# Nanobody designs against MESH1

The target is guanosine-3',5'-bis(diphosphate) 3'-pyrophosphohydrolase MESH1: MSSDAVLLLETVNFAAEKHRNQRRKDPDKTPYINHPIGVARILSHEGGVTDIQVLQAALLHDTVEDTDTSPAELEEKFGSVVAGIVQEVTDDKSLPKQERKRQQVEHAPHCSHQAKLVKLADKLYNLRDLNRCTPTGQDL

The starting binder is a 115-residue nanobody: QLQLVESGGGLVQAGGSMRLSCAASRNIGRYYLGWHRQAPGKQRELVAKIGFGRTDYADSVKGRFTISRDNTKNTVYLQMNSLKVEDTAVYYCAAGWLSDRWDYWGQGTQVTVSS

The two are predicted to dock like this:
Amino acid sequence: MSSDAVLLLETVNFAAEKHRNQRRKDPDKTPYINHPIGVARILSHEGGVTDIQVLQAALLHDTVEDTDTSPAELEEKFGSVVAGIVQEVTDDKSLPKQERKRQQVEHAPHCSHQAKLVKLADKLYNLRDLNRCTPTGQDL
Amino acid sequence: QLQLVESGGGLVQAGGSMRLSCAASRNIGRYYLGWHRQAPGKQRELVAKIGFGRTDYADSVKGRFTISRDNTKNTVYLQMNSLKVEDTAVYYCAAGWLSDRWDYWGQGTQVTVSS
């Protein structure tokens, strides 16, 4: 089994490549990869999370949603646990908006603790990123 | 909504083989897929499950049944070998977004194993 440092570097490298042409919507057009790195850092640095699979899922959490990455590709490269967490935090966008909302309610009690950690860190990162930007229309 | 339709069931002698198919109405590449069965007077039980590459089987069918998927044809299969009378049941195809919850179900296909 590879060391945690090697696993994290392989994971970051994969996510960075997948997001290479993607930018955040902030005024600075920040490279998108800063987001999954920031989410994983919230978990490890602030949350005390040492579960490598949670940290890997945080790094990968937007790859299926935002890139040409498939769940099979994630499972092959990172295993079924990591791929499963990413699936739990990804919406089924083939469904109409109201059906997606209904599924979110029905799936919530079955969502793993690992996926909940990723979702919470993602929300925290996004709220902090919004505060970093000046949303009052000064640059908008 | 995802529609699932099973086929391939019927009558087979004990020791025989049968393959069930389940056709989906749209892309299944992001779903966990499974086969369940319900024998008369019994509760529905998971027989086989397939994620994106990982498979799981009920102990009663290990080594005899194989689940597989063909995402290009939107189809999931259950190959059943060395069939026993106790395998007689209605077999249901299922799909779920989460690995332990089934969002969509087929209508079922009868498998009858005669001695």
């Amino acid at each position: 089994m590879s060391s945690d440092a090697v696993l994290l570097l392989e994971t970051v490298n994969f996510a960075a490549e997948k997001h290479r042409n993607q930018r955040r919507k902030d005024p600075d057009k920040t490279p998108y990869i800063n987001h999954p790195i920031g989410v994983a850092r919230i978990l490890s640095h602030e949350g005390g999370v040492t579960d490598i699979q949670v940290l890997q899922a945080a790094l990968l959490h937007d790859t299926v949603e935002d890139t040409d990455t498939s769940p099979a590709e994630l499972e092959e490269k990172f295993g079924s646990v990591v791929a499963g967490i990413v699936q739990e935090v990804t919406d089924d966008k083939s469904l109409p908006k109201q059906e997606r909302k209904r599924q979110q309610v029905e799936h919530a009690p079955h969502c793993s603790h690992q996926a909940k950690l990723v979702k919470l860190a993602d929300k925290l990162y996004n709220l902090r990123d919004l505060n970093r930007c000046t949303p009052t229309g000064q640059d908008l | 909504q995802l529609q699932l339709v099973e086929s391939g069931g019927g009558l087979v002698q004990a020791g025989g083989s049968m393959r069930l198919s389940c056709a989906a109405s749209r892309n299944i590449g992001r779903y966990y897929l499974g086969w369940h069965r319900q024998a008369p007077g019994k509760q529905r039980e998971l027989v086989a499950k397939i994620g994106f590459g990982r498979t799981d089987y009920a102990d009663s069918v290990k080594g005899r049944f194989t689940i597989s998927r063909d995402n290009t044809k939107n189809t999931v299969y259950l190959q059943m070998n060395s069939l026993k009378v106790e395998d007689t049941a209605v077999y249901y195809c299922a799909a779920g977004w989460l690995s332990d919850r089934w969002d969509y179900w087929g209508q079922g296909t009868q498998v009858t194993v005669s001695s």

The site spans helical target residues, including P71, E75, Q87, E88, H107 and H110, and a loop carrying T90, D91, D92 and S94. The binder's CDR1 reaches P71 and this loop, CDR2 sits by P71 and E75, and CDR3 extends from Q87 to H110. Numbering is sequential along each chain.

All structures and outcomes here are computed, and no binding has been measured. Each design is built on and compared with the template, the best design so far.

## 1. R26Y, G53V, W97F

Introducing R26Y, G53V and W97F sharply lowers predicted affinity. In the template, R26 hydrogen-bonds to target S94 and the G53 backbone to target E75. Binder W97 lies against target Q87 and T90–D92, bonding to the Q87 and T90 backbones. Phenylalanine lacks the indole NH and valine restricts the backbone, but the variant has no reliable pose to show what matters. The template stays.

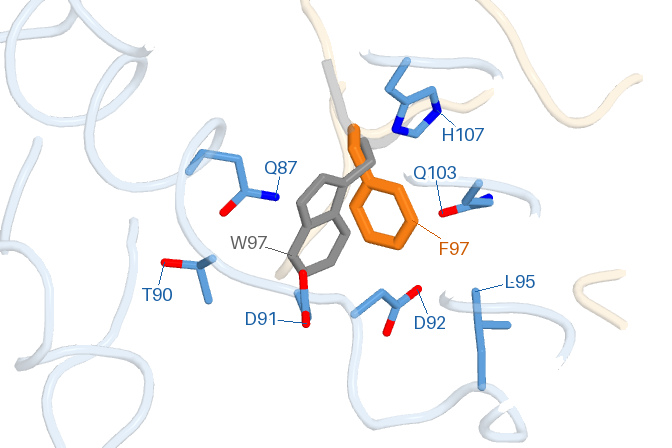
W97F overlaid on the template pose near target Q87 and T90–D92, with the old side chain gray, the new one orange and target residues blue. Each close-up shows one of several predicted models, with close polar atoms joined by dashes; a bond that most other predictions lack is treated as absent in the text.

## 2. G29E, D56T

For the binder carrying G29E and D56T, predicted association is about on par with the template. Binder G29 grazes target P71, and E29 only brushes P71 and S70. Position 56 makes no lasting contact with either side chain. Both positions seem peripheral, and neither swap is kept.

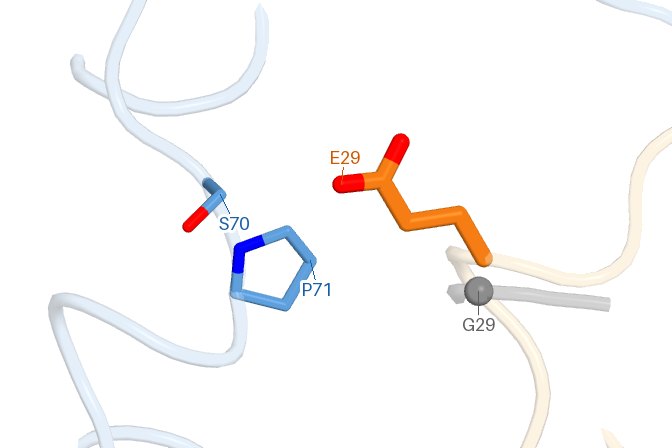
G29E beside target S70 and P71.

## 3. Y31F, F52Y, L98P

In the Y31F, F52Y, L98P variant, the modelled interaction is weakened. Y31F removes the hydroxyl that probably bonds to target D92. F52Y adds one to a ring resting on target P71, A72, E75 and Q87. L98P constrains the backbone where leucine meets target E88 and H107. The pose is uncertain, any of these could contribute, and all are dropped.

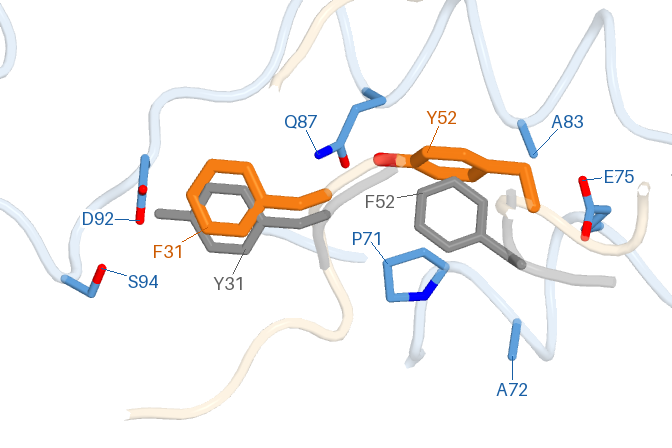
F52Y and Y31F overlaid on the template pose near target P71, E75, Q87 and D92.

## 4. Y31F, Y104E

If Y31F with Y104E is tested, it is predicted to come out far behind the template. The binder's Y31 and Y104 hydrogen-bond to target D92 and Q103, respectively. Both bonds may be lost, though no dependable pose confirms this. The tyrosines stay.

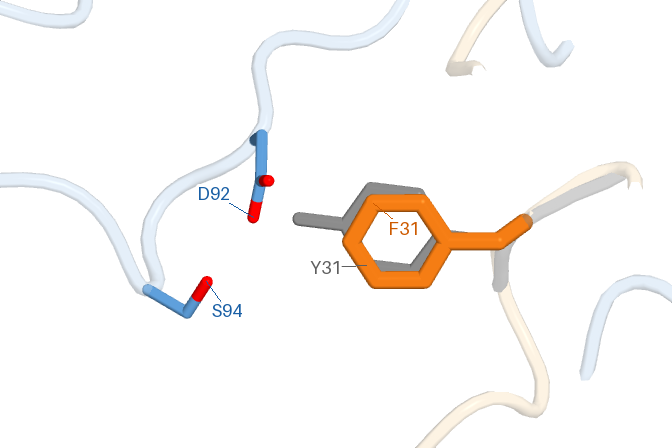
Y31F overlaid on the template pose beside target D92 and S94.

## 5. W97F, D100G, D103I

If the binder takes on W97F, D100G and D103I, its engagement is expected to be severely impaired. Besides shrinking the W97 ring, this design replaces D103, which hydrogen-bonds to target H107, with a nonpolar side chain. Binder D100 only skims target H110, although glycine could loosen CDR3. The new contacts are unresolved, and the template stands.

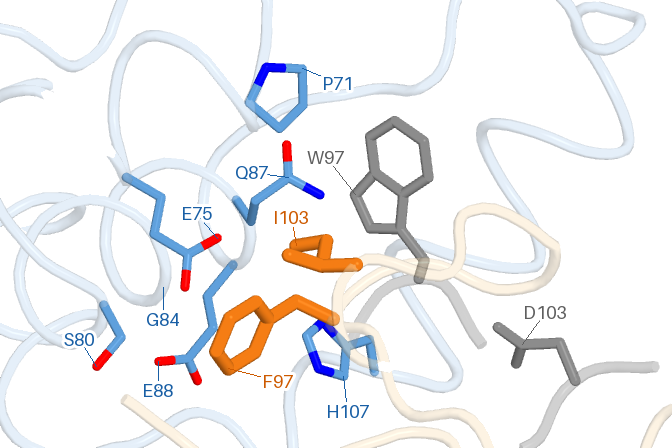
W97F and D103I with target E75, Q87, E88 and H107.

## 6. R54S, Y104W

The R54S, Y104W variant shows greatly reduced binding in the prediction. In the template, R54 hydrogen-bonds to target S80 and Y104 to target Q103. Serine has less reach, while tryptophan is bulkier and lacks the hydroxyl. The variant cannot be placed reliably, and neither swap is isolated or adopted here.

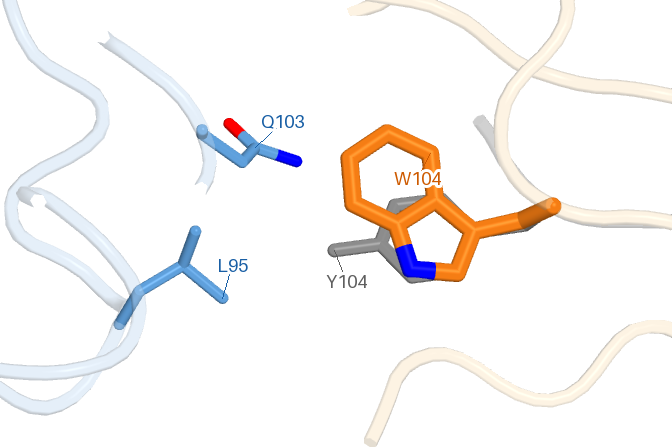
Y104W overlaid on the template pose near target L95 and Q103.

## 7. Y31R, F52L

Introducing Y31R and F52L greatly decreases predicted affinity. Arginine could in principle pair with target D92, the partner of binder Y31, but no trustworthy pose supports that. Leucine stays hydrophobic yet gives up the flat ring against target P71 and A72, so shape may matter. Both swaps are discarded.

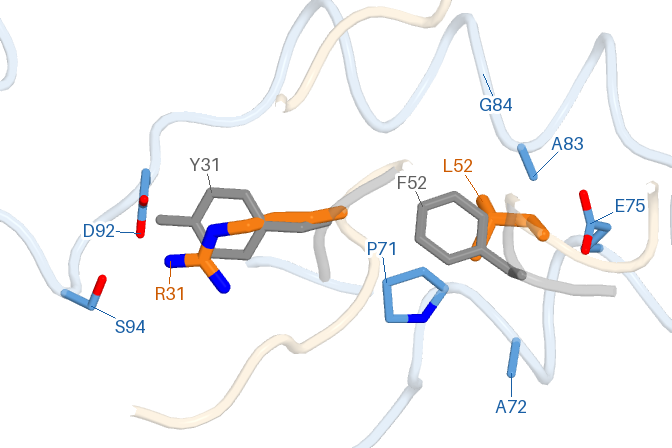
F52L and Y31R overlaid on the template pose near target P71, A72, E75 and D92.

## 8. Y31K, F52E

For the binder carrying Y31K and F52E, computed association is strongly disfavored relative to the template. Lysine replaces the tyrosine bonded to target D92, and glutamate would put negative charge where the F52 ring meets target E75. Repulsion and lost packing are plausible, though the pose is undetermined. The template is unchanged.

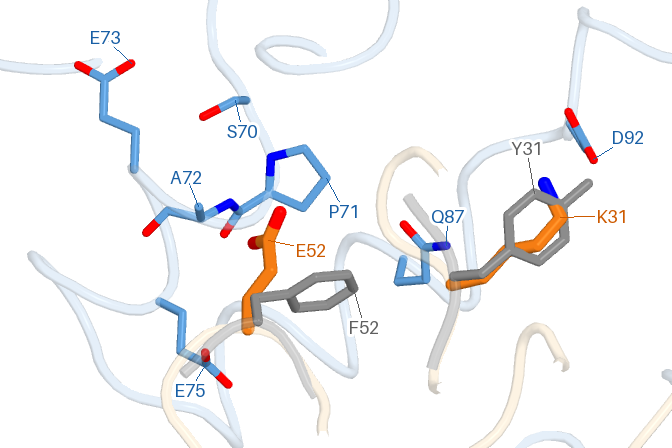
F52E and Y31K overlaid on the template pose near target P71, E75, Q87 and D92.

## 9. F52Y, W97V

In the F52Y, W97V variant, the predicted interaction is much weakened. Valine is probably too small to cover target Q87 and T90–D92 as tryptophan does, and the new hydroxyl at binder position 52 may fit poorly near target P71 and E75. No clear pose emerges, and neither swap is retained.

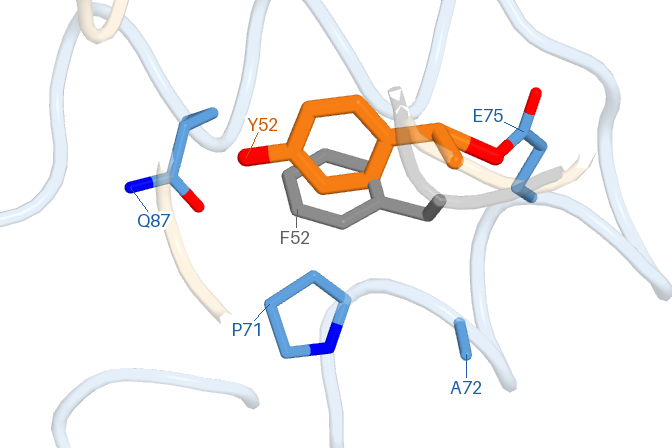
F52Y with target P71, A72, E75 and Q87.

## 10. R30F, D100S

If R30F with D100S is tested, it is predicted to come out ahead of the template. Like arginine, F30 rests on target V64 and P71 and bonds through its backbone to target Q87. An uncharged ring may suit that nonpolar patch better. Binder S100 hydrogen-bonds to the backbone of target H110, which D100 hardly reaches. Binder W97 also gains packing on target H107, and L98 on target H110. Either swap could be responsible, and this design becomes the template.

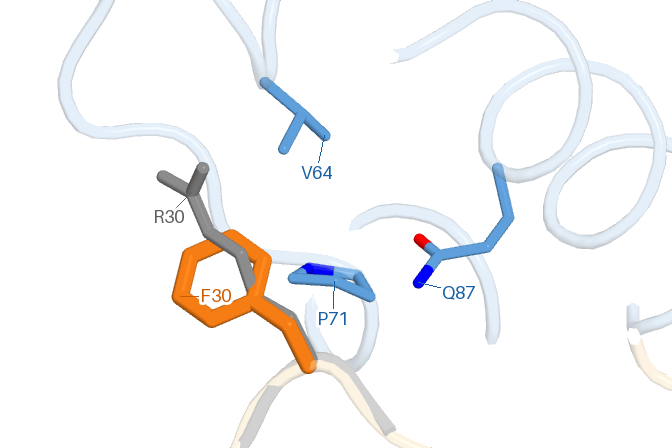
R30F beside target V64, P71 and Q87.

## 11. F30R, F52W

If the binder takes on F30R and F52W, its engagement is expected to be heavily impaired. F30R returns charge to the target's V64 and P71 patch. Tryptophan may be too large for the place of F52, which packs between target P71, A72, E75 and Q87 and now bonds to E75 through its backbone. Without a credible pose this remains inference. Both phenylalanines stay.

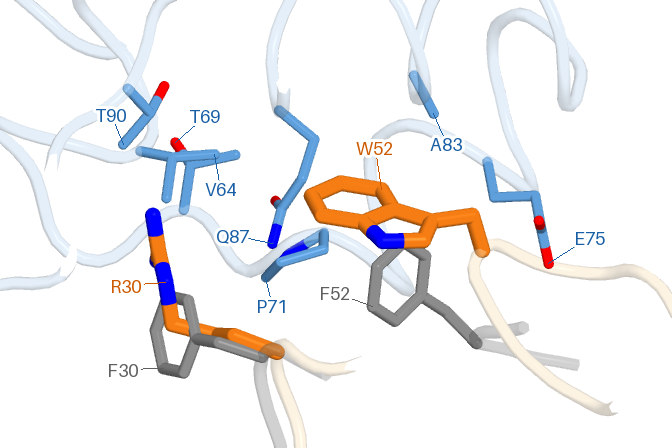
F52W and F30R overlaid on the template pose near target V64, P71, E75 and Q87.

## 12. R26K, W97R

The R26K, W97R variant shows far weaker predicted binding. Template R26 forms a salt bridge with target D92 and a hydrogen bond with S94, whereas K26 merely grazes S94. Binder R97 keeps the bond to the target's T90 backbone and packs and pairs with D92. However, it loses the bond to target Q87 and the packing on Q87, T90, D91 and H107. The new charge pair apparently cannot offset these combined losses, and the template holds.

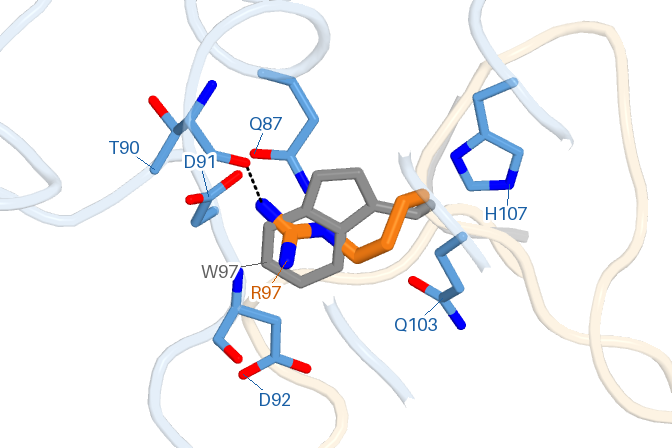
W97R among target Q87, T90, D91, D92 and H107.

## 13. T55A, L98M, R101P

Introducing T55A, L98M and R101P increases predicted affinity. Binder position 55 has no stable contact before or after, and M98 covers target E88, H107 and H110 as leucine does. P101 lies against target H107 as well as H110, the partner of R101, and may also stiffen CDR3. Meanwhile, binder R26 loses its salt bridge to target D92, and W97 its packing on target H107. No swap can be credited alone, and all three enter the template.

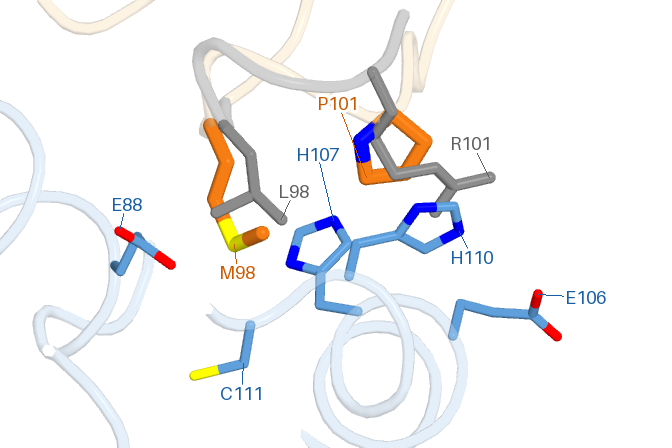
L98M and R101P near target E88, H107 and H110.

## 14. F30R, M98I, S100D

For the binder carrying F30R, M98I and S100D, modelled association is disfavored relative to the template. R30 keeps target P71 and the backbone bond to Q87 but loses V64. The branched I98 keeps target E88 and H107 but loses H110. Binder position 100 only skims target H110, whether serine or aspartate. Reduced packing is a likely explanation, and the swaps are dropped.

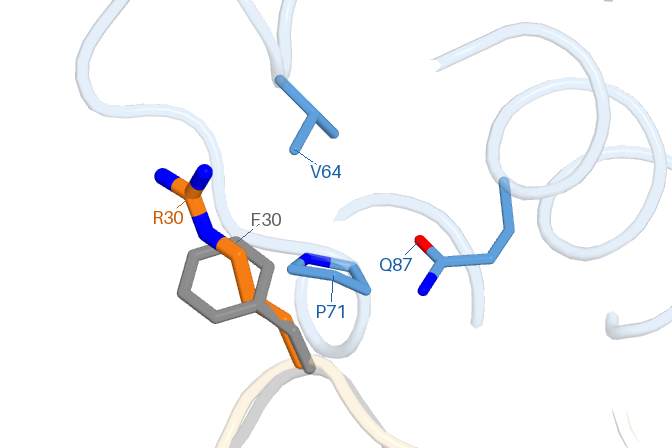
F30R beside target V64, P71 and Q87.

## 15. G29D, R54S

In the G29D, R54S variant, the predicted interaction is strengthened. D29, like glycine, just brushes target P71. Template R54 by now only grazes target E75 and S80, whereas S54 hydrogen-bonds to E75 through both side chain and backbone. The binder's F52 backbone also regains its bond to target E75. These contacts point to serine, though it is not isolated. Its presence in design 6 suggests that the loss there reflects Y104W or the different template. Both swaps are kept.

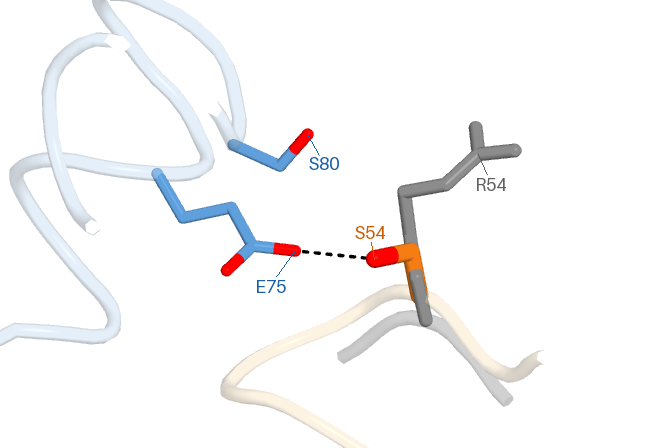
R54S beside target E75 and S80.

## The resulting binder

Design 15 is the best overall and is predicted to bind far better than the start. It carries G29D, R30F, R54S, T55A, L98M, D100S and R101P.

Final sequence: QLQLVESGGGLVQAGGSMRLSCAASRNIDFYYLGWHRQAPGKQRELVAKIGFGSADYADSVKGRFTISRDNTKNTVYLQMNSLKVEDTAVYYCAAGWMSSPWDYWGQGTQVTVSS

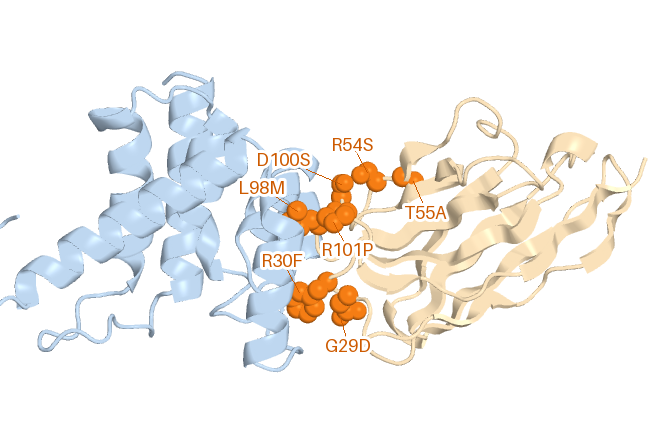
The final complex, with the target pale blue, the binder pale orange and side chains that differ from the start as orange spheres.

## What the target wants

The predictions favor aromatic packing: binder F30 on target V64 and P71, F52 by target P71 and E75, and W97 across target Q87 and T90–D92. In CDR3 they favor nonpolar M98 and P101 against target H107 and H110, with binder D103 hydrogen-bonding to H107. The other polar links run from binder R26 to target S94, from Y31 to target D92, and from a small S54 and the CDR2 backbone to target E75.

The predictions argue against returning arginine to binder position 30 and against replacing Y31, F52 or W97, even with similar residues. Changing binder Y104 also looks risky, although it is not among the final contacts. Because every design combines swaps, these preferences are inferred from patterns across designs.